User: The target is a MIP18 family-like domain-containing protein from the Terrabacteria group, and the binder is an antibody Fv. What site does it face?

Target: MLSVTRFLAPGTETAQLREELRSVIDPELGIDIVSLGLVYGVELNGRVAAVVMTTTTPACPLGEYLTDEVRRVLVESGAVDRVEVVITHAPAWSADMMSAETKQAFGW

Starting Fv: VH: EVQLVQSGAEVKKPGSSVKVSCKASGGIFNNYAISWVRQAPGQGLEWMGGILPILDTTNYAQKFQGRVTITADESTSTAYMELSSLRSEDTAVYYCARFDILSEDRSESWGQGTLVTVSS VL: NFMLTQPHSVSESPGKTVTISCTRSSGSIRYSYVYWYQQRPGSAPTTVIYRDSERASGVPDRFSGSIDSSSNSASLTISGLKTEDEADYYCQSLDTSTRAWVFGGGTKLTVL

Advisor: The modelled site centres on the target loop from Ile25 to Asp32, where acidic Glu28 sits among nonpolar residues. Flanking it are the Thr56 to Leu62 loop, helical Tyr65, and a patch around Trp93, Ala95 and Met98. All structures and outcomes here are computed, not measured.

Binder residues carry HC or LC for heavy or light chain, and unlabelled residues are the target's. Numbering is sequential along each chain. The template is the best design so far.

User: LC Asp52, in CDR-L2, has no stable target contact. Comment on whether LC p.Asp52Asn favours or disfavours binding.

Advisor: It favours predicted binding, and this mutant becomes the template. LC Asn52 makes no stable contact either, so contacts don't explain the gain. Removing negative charge may suit the acidic target loop.

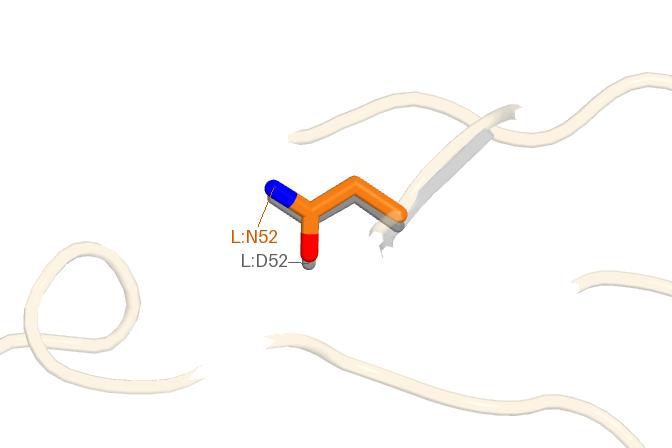
LC p.Asp52Asn, old side chain gray and new orange, with no target residue (blue in other close-ups) near enough to draw. Each close-up shows one of several predicted models, with close polar atoms joined by dashes; the text follows the consensus of the predictions, so the two can differ.

User: In CDR-H3, HC Phe99 rests on Leu29, HC Leu102 meets Trp93 and Ala95, and HC Glu108 has no lasting contact. In CDR-L1, LC Tyr33 lies against Glu28 and Leu62. If HC p.Phe99Arg/HC p.Leu102Val/HC p.Glu108Leu/LC p.Tyr33Phe were the only difference from the template, would binding remain the same?

Advisor: No, it is predicted to increase, and all four swaps are kept. LC Phe33 covers Glu28, Pro61 and Leu62. HC Arg99 grazes Glu28, HC Val102 grazes Trp93 and Ala95, and HC Leu108 stays clear. Elsewhere, HC Ile54 reaches Ala95, HC Thr57 reaches Ile31 and HC Glu104 reaches target Thr57, while hydrogen bonds to Gly30 and Tyr65 disappear. A more positive CDR-H3 may help, but no single swap can be credited.

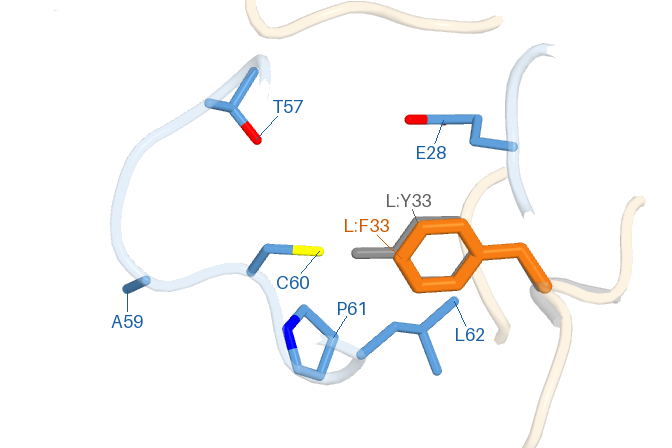
LC p.Tyr33Phe with target residues including Glu28, Pro61 and Leu62.

User: HC Ile101, in CDR-H3, nestles against Leu29 and Met98. If the HC p.Ile101Arg mutant were made, would it lose grip on the target?

Advisor: Yes, its modelled grip would loosen. The arginine only brushes Trp93, and the three heavy-chain contacts just gained vanish. A charged side chain probably fits poorly between two hydrophobic partners.

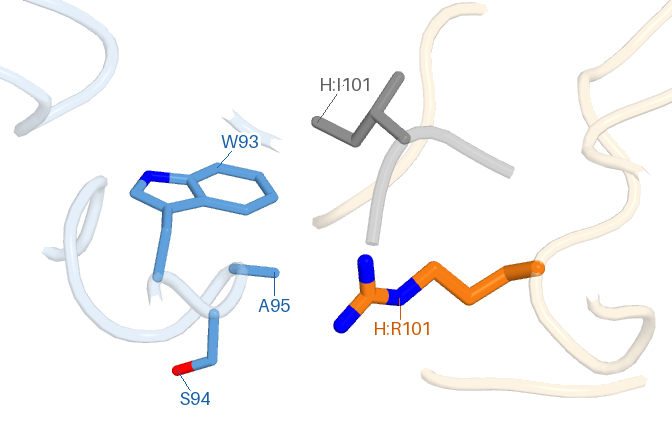
HC p.Ile101Arg, the old binder overlaid on the new pose, with target Trp93, Ser94 and Ala95.

User: In CDR-H2, HC Leu55 touches Ser35 and Met98, and HC Thr57 touches Ile31. HC Arg106, in CDR-H3, lies against Glu28, salt-bridges it and hydrogen-bonds to Thr56. LC Thr96, in CDR-L3, touches Ile25 and Pro27. By your best estimate, does HC p.Leu55Phe/HC p.Thr57Ile/HC p.Arg106Pro/LC p.Thr96Leu strengthen, weaken or preserve binding?

Advisor: Weakens it greatly, by this prediction. The binder cannot be placed reliably, so its new contacts are unknown. Losing the salt bridge and adding bulk could both contribute.

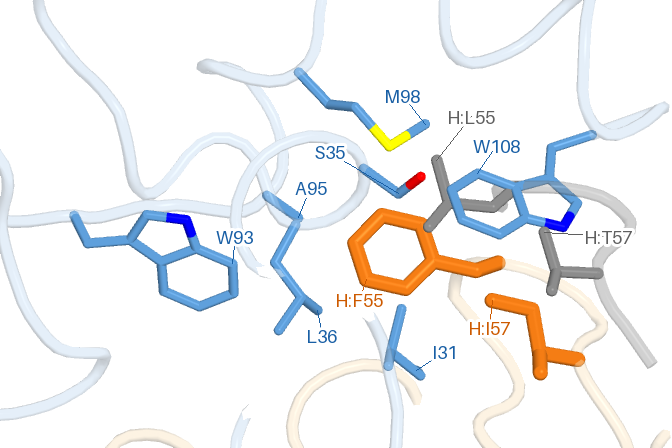
HC p.Leu55Phe/HC p.Thr57Ile with target residues including Ile31, Ser35 and Met98.

User: HC Glu104, in CDR-H3, leans on target Thr57. Does HC p.Glu104Asp make this a weaker binder?

Advisor: No, predicted binding is essentially unchanged, and the template stays. The shorter aspartate scarcely reaches target Thr57, and HC Ile54 leaves Ala95, suggesting that neither contact contributes much.

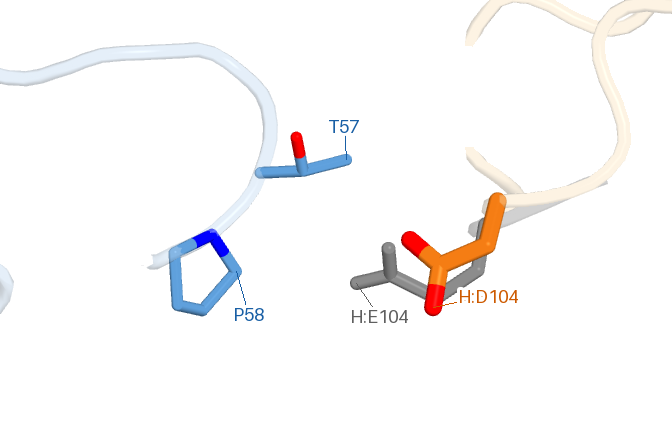
HC p.Glu104Asp with target Thr57 and Pro58.

User: HC Arg106 engages Glu28 and Thr56. Does the HC p.Arg106Asp mutant lose affinity?

Advisor: Yes, predicted affinity drops. Aspartate puts a negative charge beside Glu28, which also loses its hydrogen bond from LC Tyr35 and its packing with LC Arg51. Repulsion in place of a salt bridge likely outweighs fresh contacts from HC Val102 to Ala95 and LC Thr96 to Tyr65.

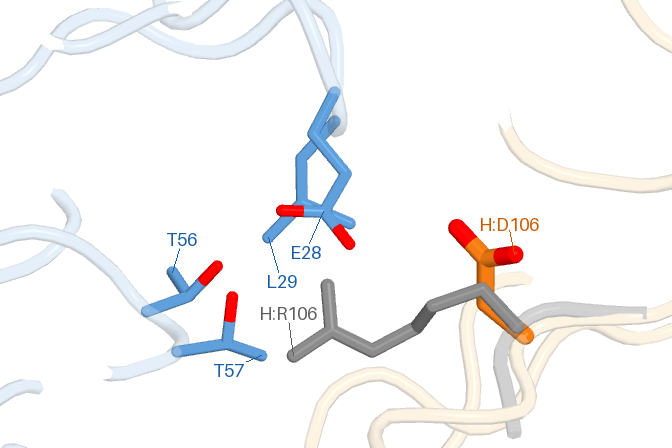
HC p.Arg106Asp with target Glu28, Leu29, Thr56 and Thr57.

User: HC Ile54, in CDR-H2, sits on Ala95 and Met98. Comment on whether HC p.Ile54Val favours or disfavours binding.

Advisor: It does neither appreciably in the prediction, so isoleucine stays. Valine, one carbon smaller, gives up Ala95 but keeps Met98, which appears to be enough.

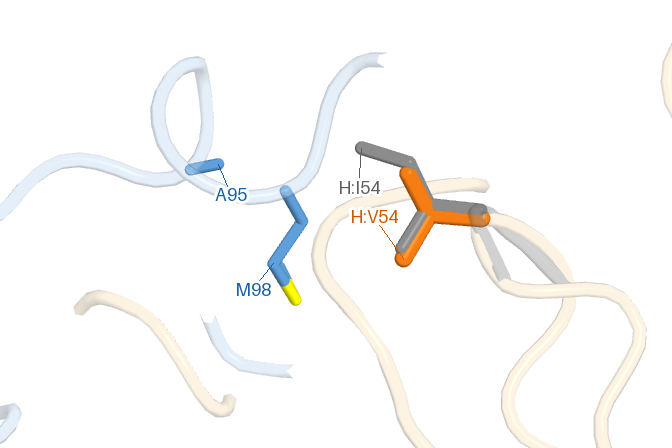
HC p.Ile54Val with target Ala95 and Met98.

User: HC Leu55 meets Ser35 and Met98, HC Glu104 meets target Thr57, HC Arg106 holds Glu28 and Thr56, and LC Thr96 covers Ile25 and Pro27. With HC p.Leu55Phe/HC p.Glu104Ser/HC p.Arg106Pro/LC p.Thr96Leu, would binding match the template's?

Advisor: No, it is predicted to decrease sharply, with no trustworthy arrangement from which to read contacts. Three swaps are shared with the earlier severe loss, so the cause probably lies among them.

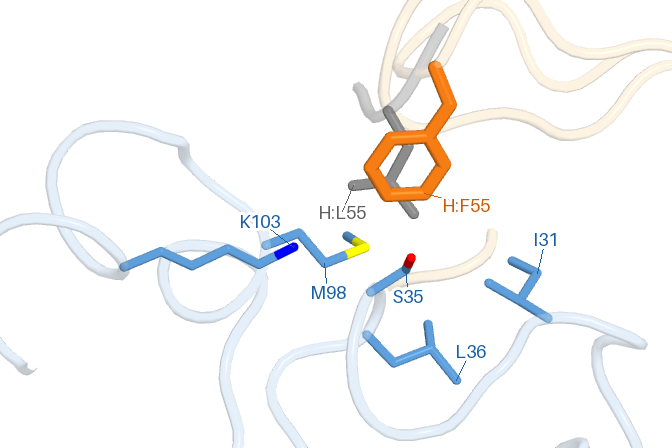
HC p.Leu55Phe with target residues including Ile31, Ser35 and Met98.

User: LC Tyr35, in CDR-L1, hydrogen-bonds to Glu28. Would the LC p.Tyr35Met mutant lose grip?

Advisor: No, its computed grip stays about the same, and tyrosine remains. Methionine makes no lasting contact and HC Thr57 leaves Ile31, while LC Arg99 gains a salt bridge with Asp32. The hydrogen bond seems dispensable, or is compensated.

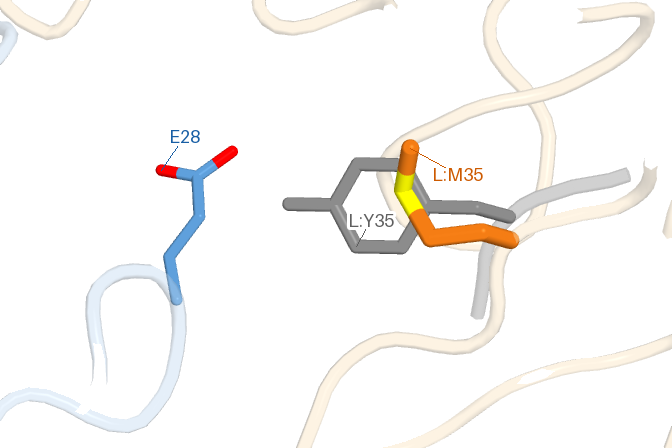
LC p.Tyr35Met with target Glu28.

User: LC Leu94, in CDR-L3, spans Pro27 and Gly30. Could you estimate whether LC p.Leu94Pro strengthens, weakens or preserves binding?

Advisor: Weakens, by this computed estimate. Proline keeps Pro27 but misses Gly30, and HC Thr57 leaves Ile31. Its short, rigid ring probably covers the target loop less well and may distort CDR-L3.

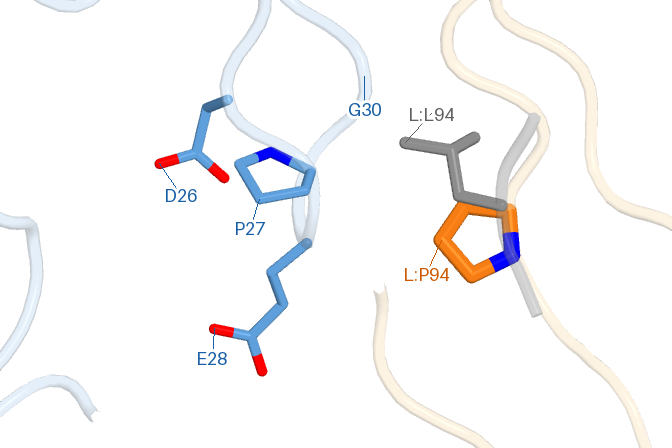
LC p.Leu94Pro with target Asp26, Pro27, Glu28 and Gly30.

User: LC Thr96 rests on Ile25 and Pro27. Does LC p.Thr96Val make this a weaker binder?

Advisor: No, modelled binding is about unchanged, so threonine stays. Valine has a similar shape and keeps both partners, suggesting that the hydroxyl is unnecessary.

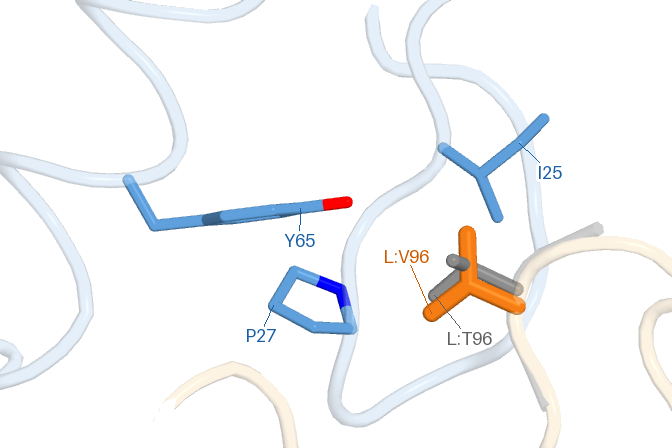
LC p.Thr96Val with target Ile25, Pro27 and Tyr65.

User: HC Leu52, in CDR-H2, skims Ile31, Leu36 and Met98, and HC Val102 skims Trp93 and Ala95. In CDR-L1, LC Ser32 hydrogen-bonds to the Pro27 backbone, and LC Tyr35 to Glu28. Does HC p.Leu52Phe/HC p.Val102Ala/LC p.Ser32Phe/LC p.Tyr35Leu lose affinity?

Advisor: No, predicted affinity is roughly preserved, and the template stands. HC Phe52 presses on Ile31 and LC Phe32 on Pro27 and Tyr65, while HC Ala102 grazes Ala95 and LC Leu35 falls out of contact. Both hydrogen bonds and three other heavy-chain contacts go, but new polar links include a salt bridge from LC Arg30 to Glu64. Gains and losses may cancel.

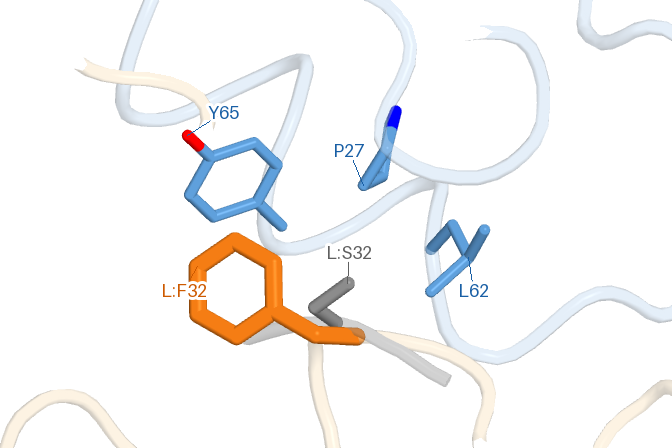
LC p.Ser32Phe with target Pro27, Leu62 and Tyr65.

User: LC Ser32 has that hydrogen bond to the Pro27 backbone. Comment on whether LC p.Ser32Val favours or disfavours binding.

Advisor: It is expected to do neither, and is not kept. Valine lightly touches Pro27 and Leu62, and LC Thr96 slips off Ile25. The serine's hydrogen bond apparently adds little.

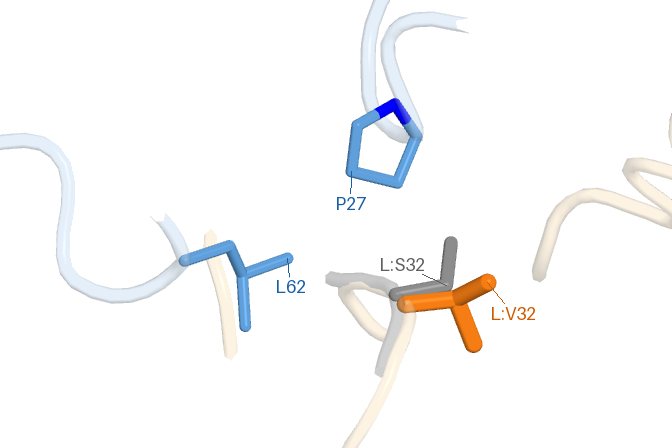
LC p.Ser32Val with target Pro27 and Leu62.

User: In CDR-H3, HC Ser103 grazes target Thr57, HC Glu104 leans on it, and HC Arg106 holds Glu28 and Thr56. LC Tyr31, in CDR-L1, meets Tyr65. If HC p.Ser103Thr/HC p.Glu104Leu/HC p.Arg106Thr/LC p.Tyr31Val were the only difference, would binding remain the same?

Advisor: No, it is predicted to decrease. HC Thr103 loses contact, while HC Leu104 and LC Val31 keep their partners. HC Thr106 hydrogen-bonds to Glu28, but LC Tyr35 no longer does. The missing salt bridge is a plausible cause, though four simultaneous swaps leave that uncertain.

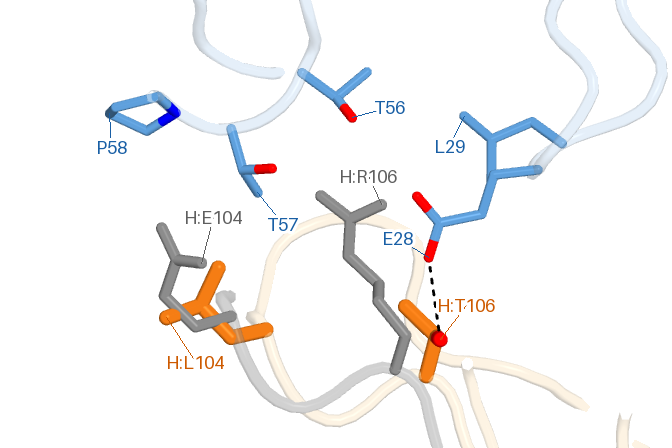
HC p.Glu104Leu/HC p.Arg106Thr with target residues including Glu28, Thr56 and Thr57.

User: HC Arg106 pairs with Glu28 and Thr56, and LC Thr96 with Ile25 and Pro27. Would the HC p.Arg106Pro/LC p.Thr96Leu mutant lose grip?

Advisor: Yes, its predicted grip would loosen. LC Leu96 keeps both partners and adds Tyr65, whereas HC Pro106 hardly reaches Glu28, making proline the likelier cause. Both mutants combining this pair with HC p.Leu55Phe suffer larger losses. That hints at crowding near Ser35 and Met98, although each carries a further swap.

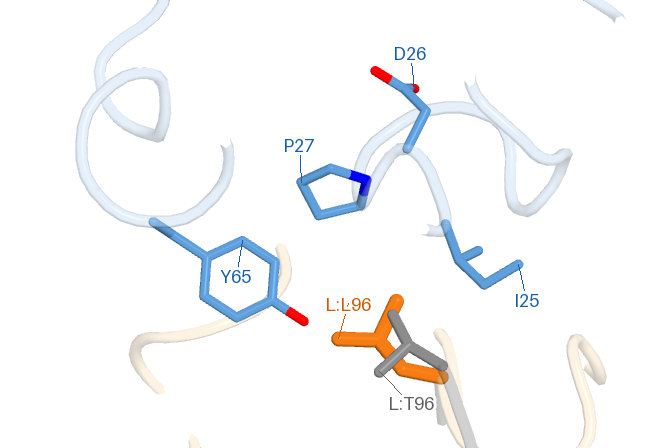
LC p.Thr96Leu with target Ile25, Asp26, Pro27 and Tyr65.

User: Given those same HC Arg106 bonds to Glu28 and Thr56, do you estimate that HC p.Arg106Glu strengthens, weakens or preserves binding?

Advisor: Weakens, by this prediction. Glutamate brings its negative charge close to Glu28. LC Tyr35 loses its hydrogen bond there, and LC Arg51 loses its Glu28 packing and its hydrogen bond to target Thr57. As with aspartate, repulsion probably unsettles the whole cluster.

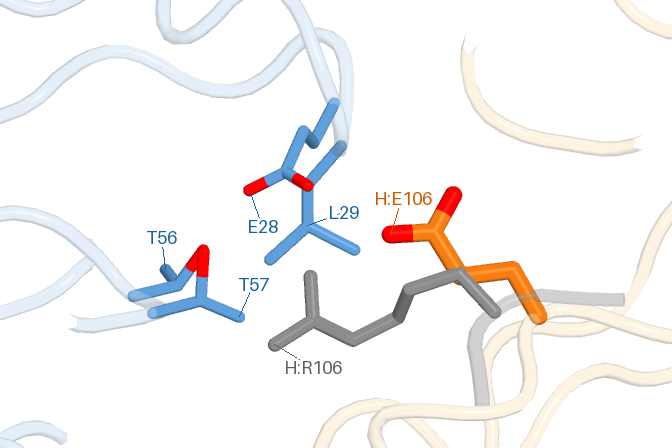
HC p.Arg106Glu with target Glu28, Leu29, Thr56 and Thr57.

User: HC Glu104 touches target Thr57, and LC Trp101, in CDR-L3, lies against Glu28. Does the HC p.Glu104Asn/LC p.Trp101Tyr mutant lose affinity?

Advisor: No, it gains predicted affinity and becomes the template. LC Tyr101 hydrogen-bonds to the Glu28 backbone, while HC Asn104 skims target Thr57 and Pro58. HC Asn59 regains its hydrogen bond to the Gly30 backbone, and LC Tyr35 settles against Glu28. The backbone bonds and the removal of an acid may both help, but neither swap is tested alone.

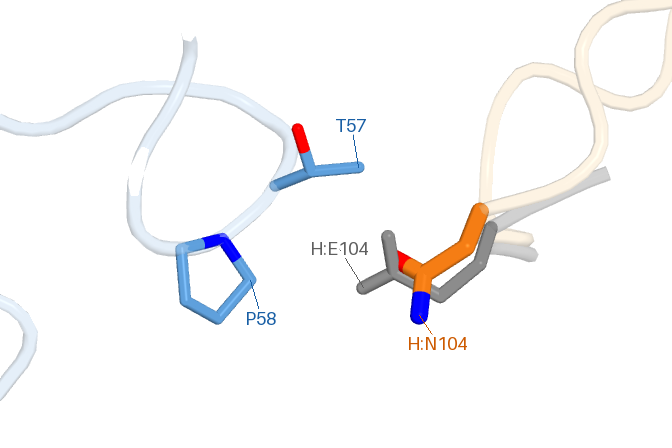
HC p.Glu104Asn with target Thr57 and Pro58.

User: LC Ala100, in CDR-L3, has no persistent target contact. Does LC p.Ala100Ser make this a weaker binder?

Advisor: No, computed binding is about unchanged, and alanine stays. Serine also makes no stable contact, so its hydroxyl probably has nothing to offer the interface.

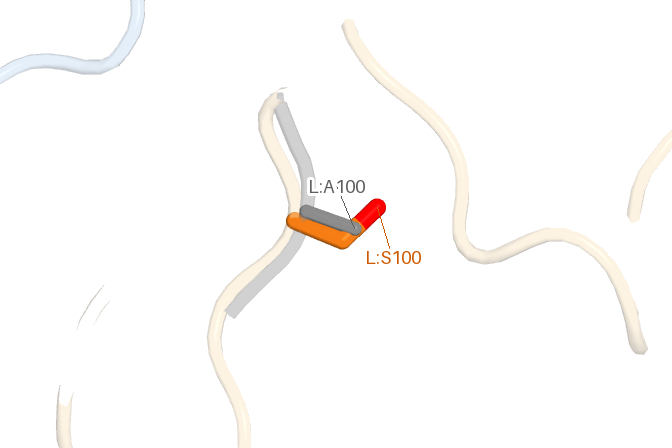
LC p.Ala100Ser, with no target residue near enough to draw.

User: Which design is best overall?

Advisor: The current template, predicted to bind far better than the start. It carries HC p.Phe99Arg/HC p.Leu102Val/HC p.Glu104Asn/HC p.Glu108Leu and LC p.Tyr33Phe/LC p.Asp52Asn/LC p.Trp101Tyr.

Final Fv: VH: EVQLVQSGAEVKKPGSSVKVSCKASGGIFNNYAISWVRQAPGQGLEWMGGILPILDTTNYAQKFQGRVTITADESTSTAYMELSSLRSEDTAVYYCARRDIVSNDRSLSWGQGTLVTVSS VL: NFMLTQPHSVSESPGKTVTISCTRSSGSIRYSFVYWYQQRPGSAPTTVIYRNSERASGVPDRFSGSIDSSSNSASLTISGLKTEDEADYYCQSLDTSTRAYVFGGGTKLTVL

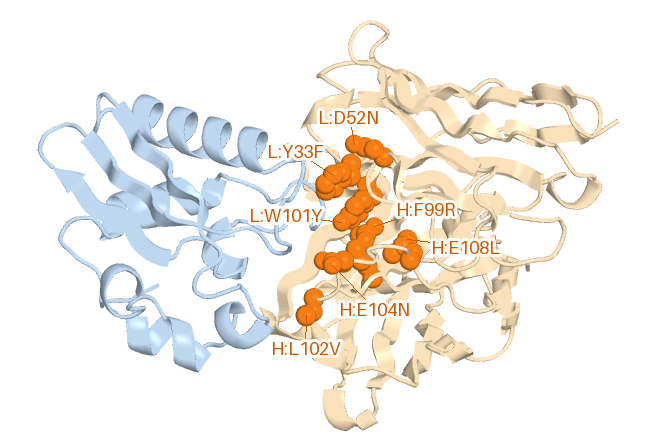
The whole final complex, target pale blue and binder pale orange, with side chains that differ from the start as orange spheres.

User: What does this target want from a binder?

Advisor: The predictions favour positive charge around Glu28, supplied by HC Arg106 and LC Arg51, with hydrogen bonds to that loop's backbone from LC Tyr101 and HC Asn59. Every improvement also removes a binder acid, though only LC p.Asp52Asn does so in isolation.

Around this centre they favour nonpolar side chains: HC Ile101 against Leu29 and Met98, HC Leu55 against Ser35 and Met98, LC Leu94 across Pro27 and Gly30, and LC Phe33 over Pro61 and Leu62. HC Ile54, LC Ser32, LC Tyr35 and LC Thr96 tolerate the single swaps tried.

They disfavour replacing HC Arg106, whether with an acid or, in combined swaps, with proline or threonine. They also argue against arginine in place of HC Ile101, proline in place of LC Leu94 and, less certainly, an aromatic ring in place of HC Leu55.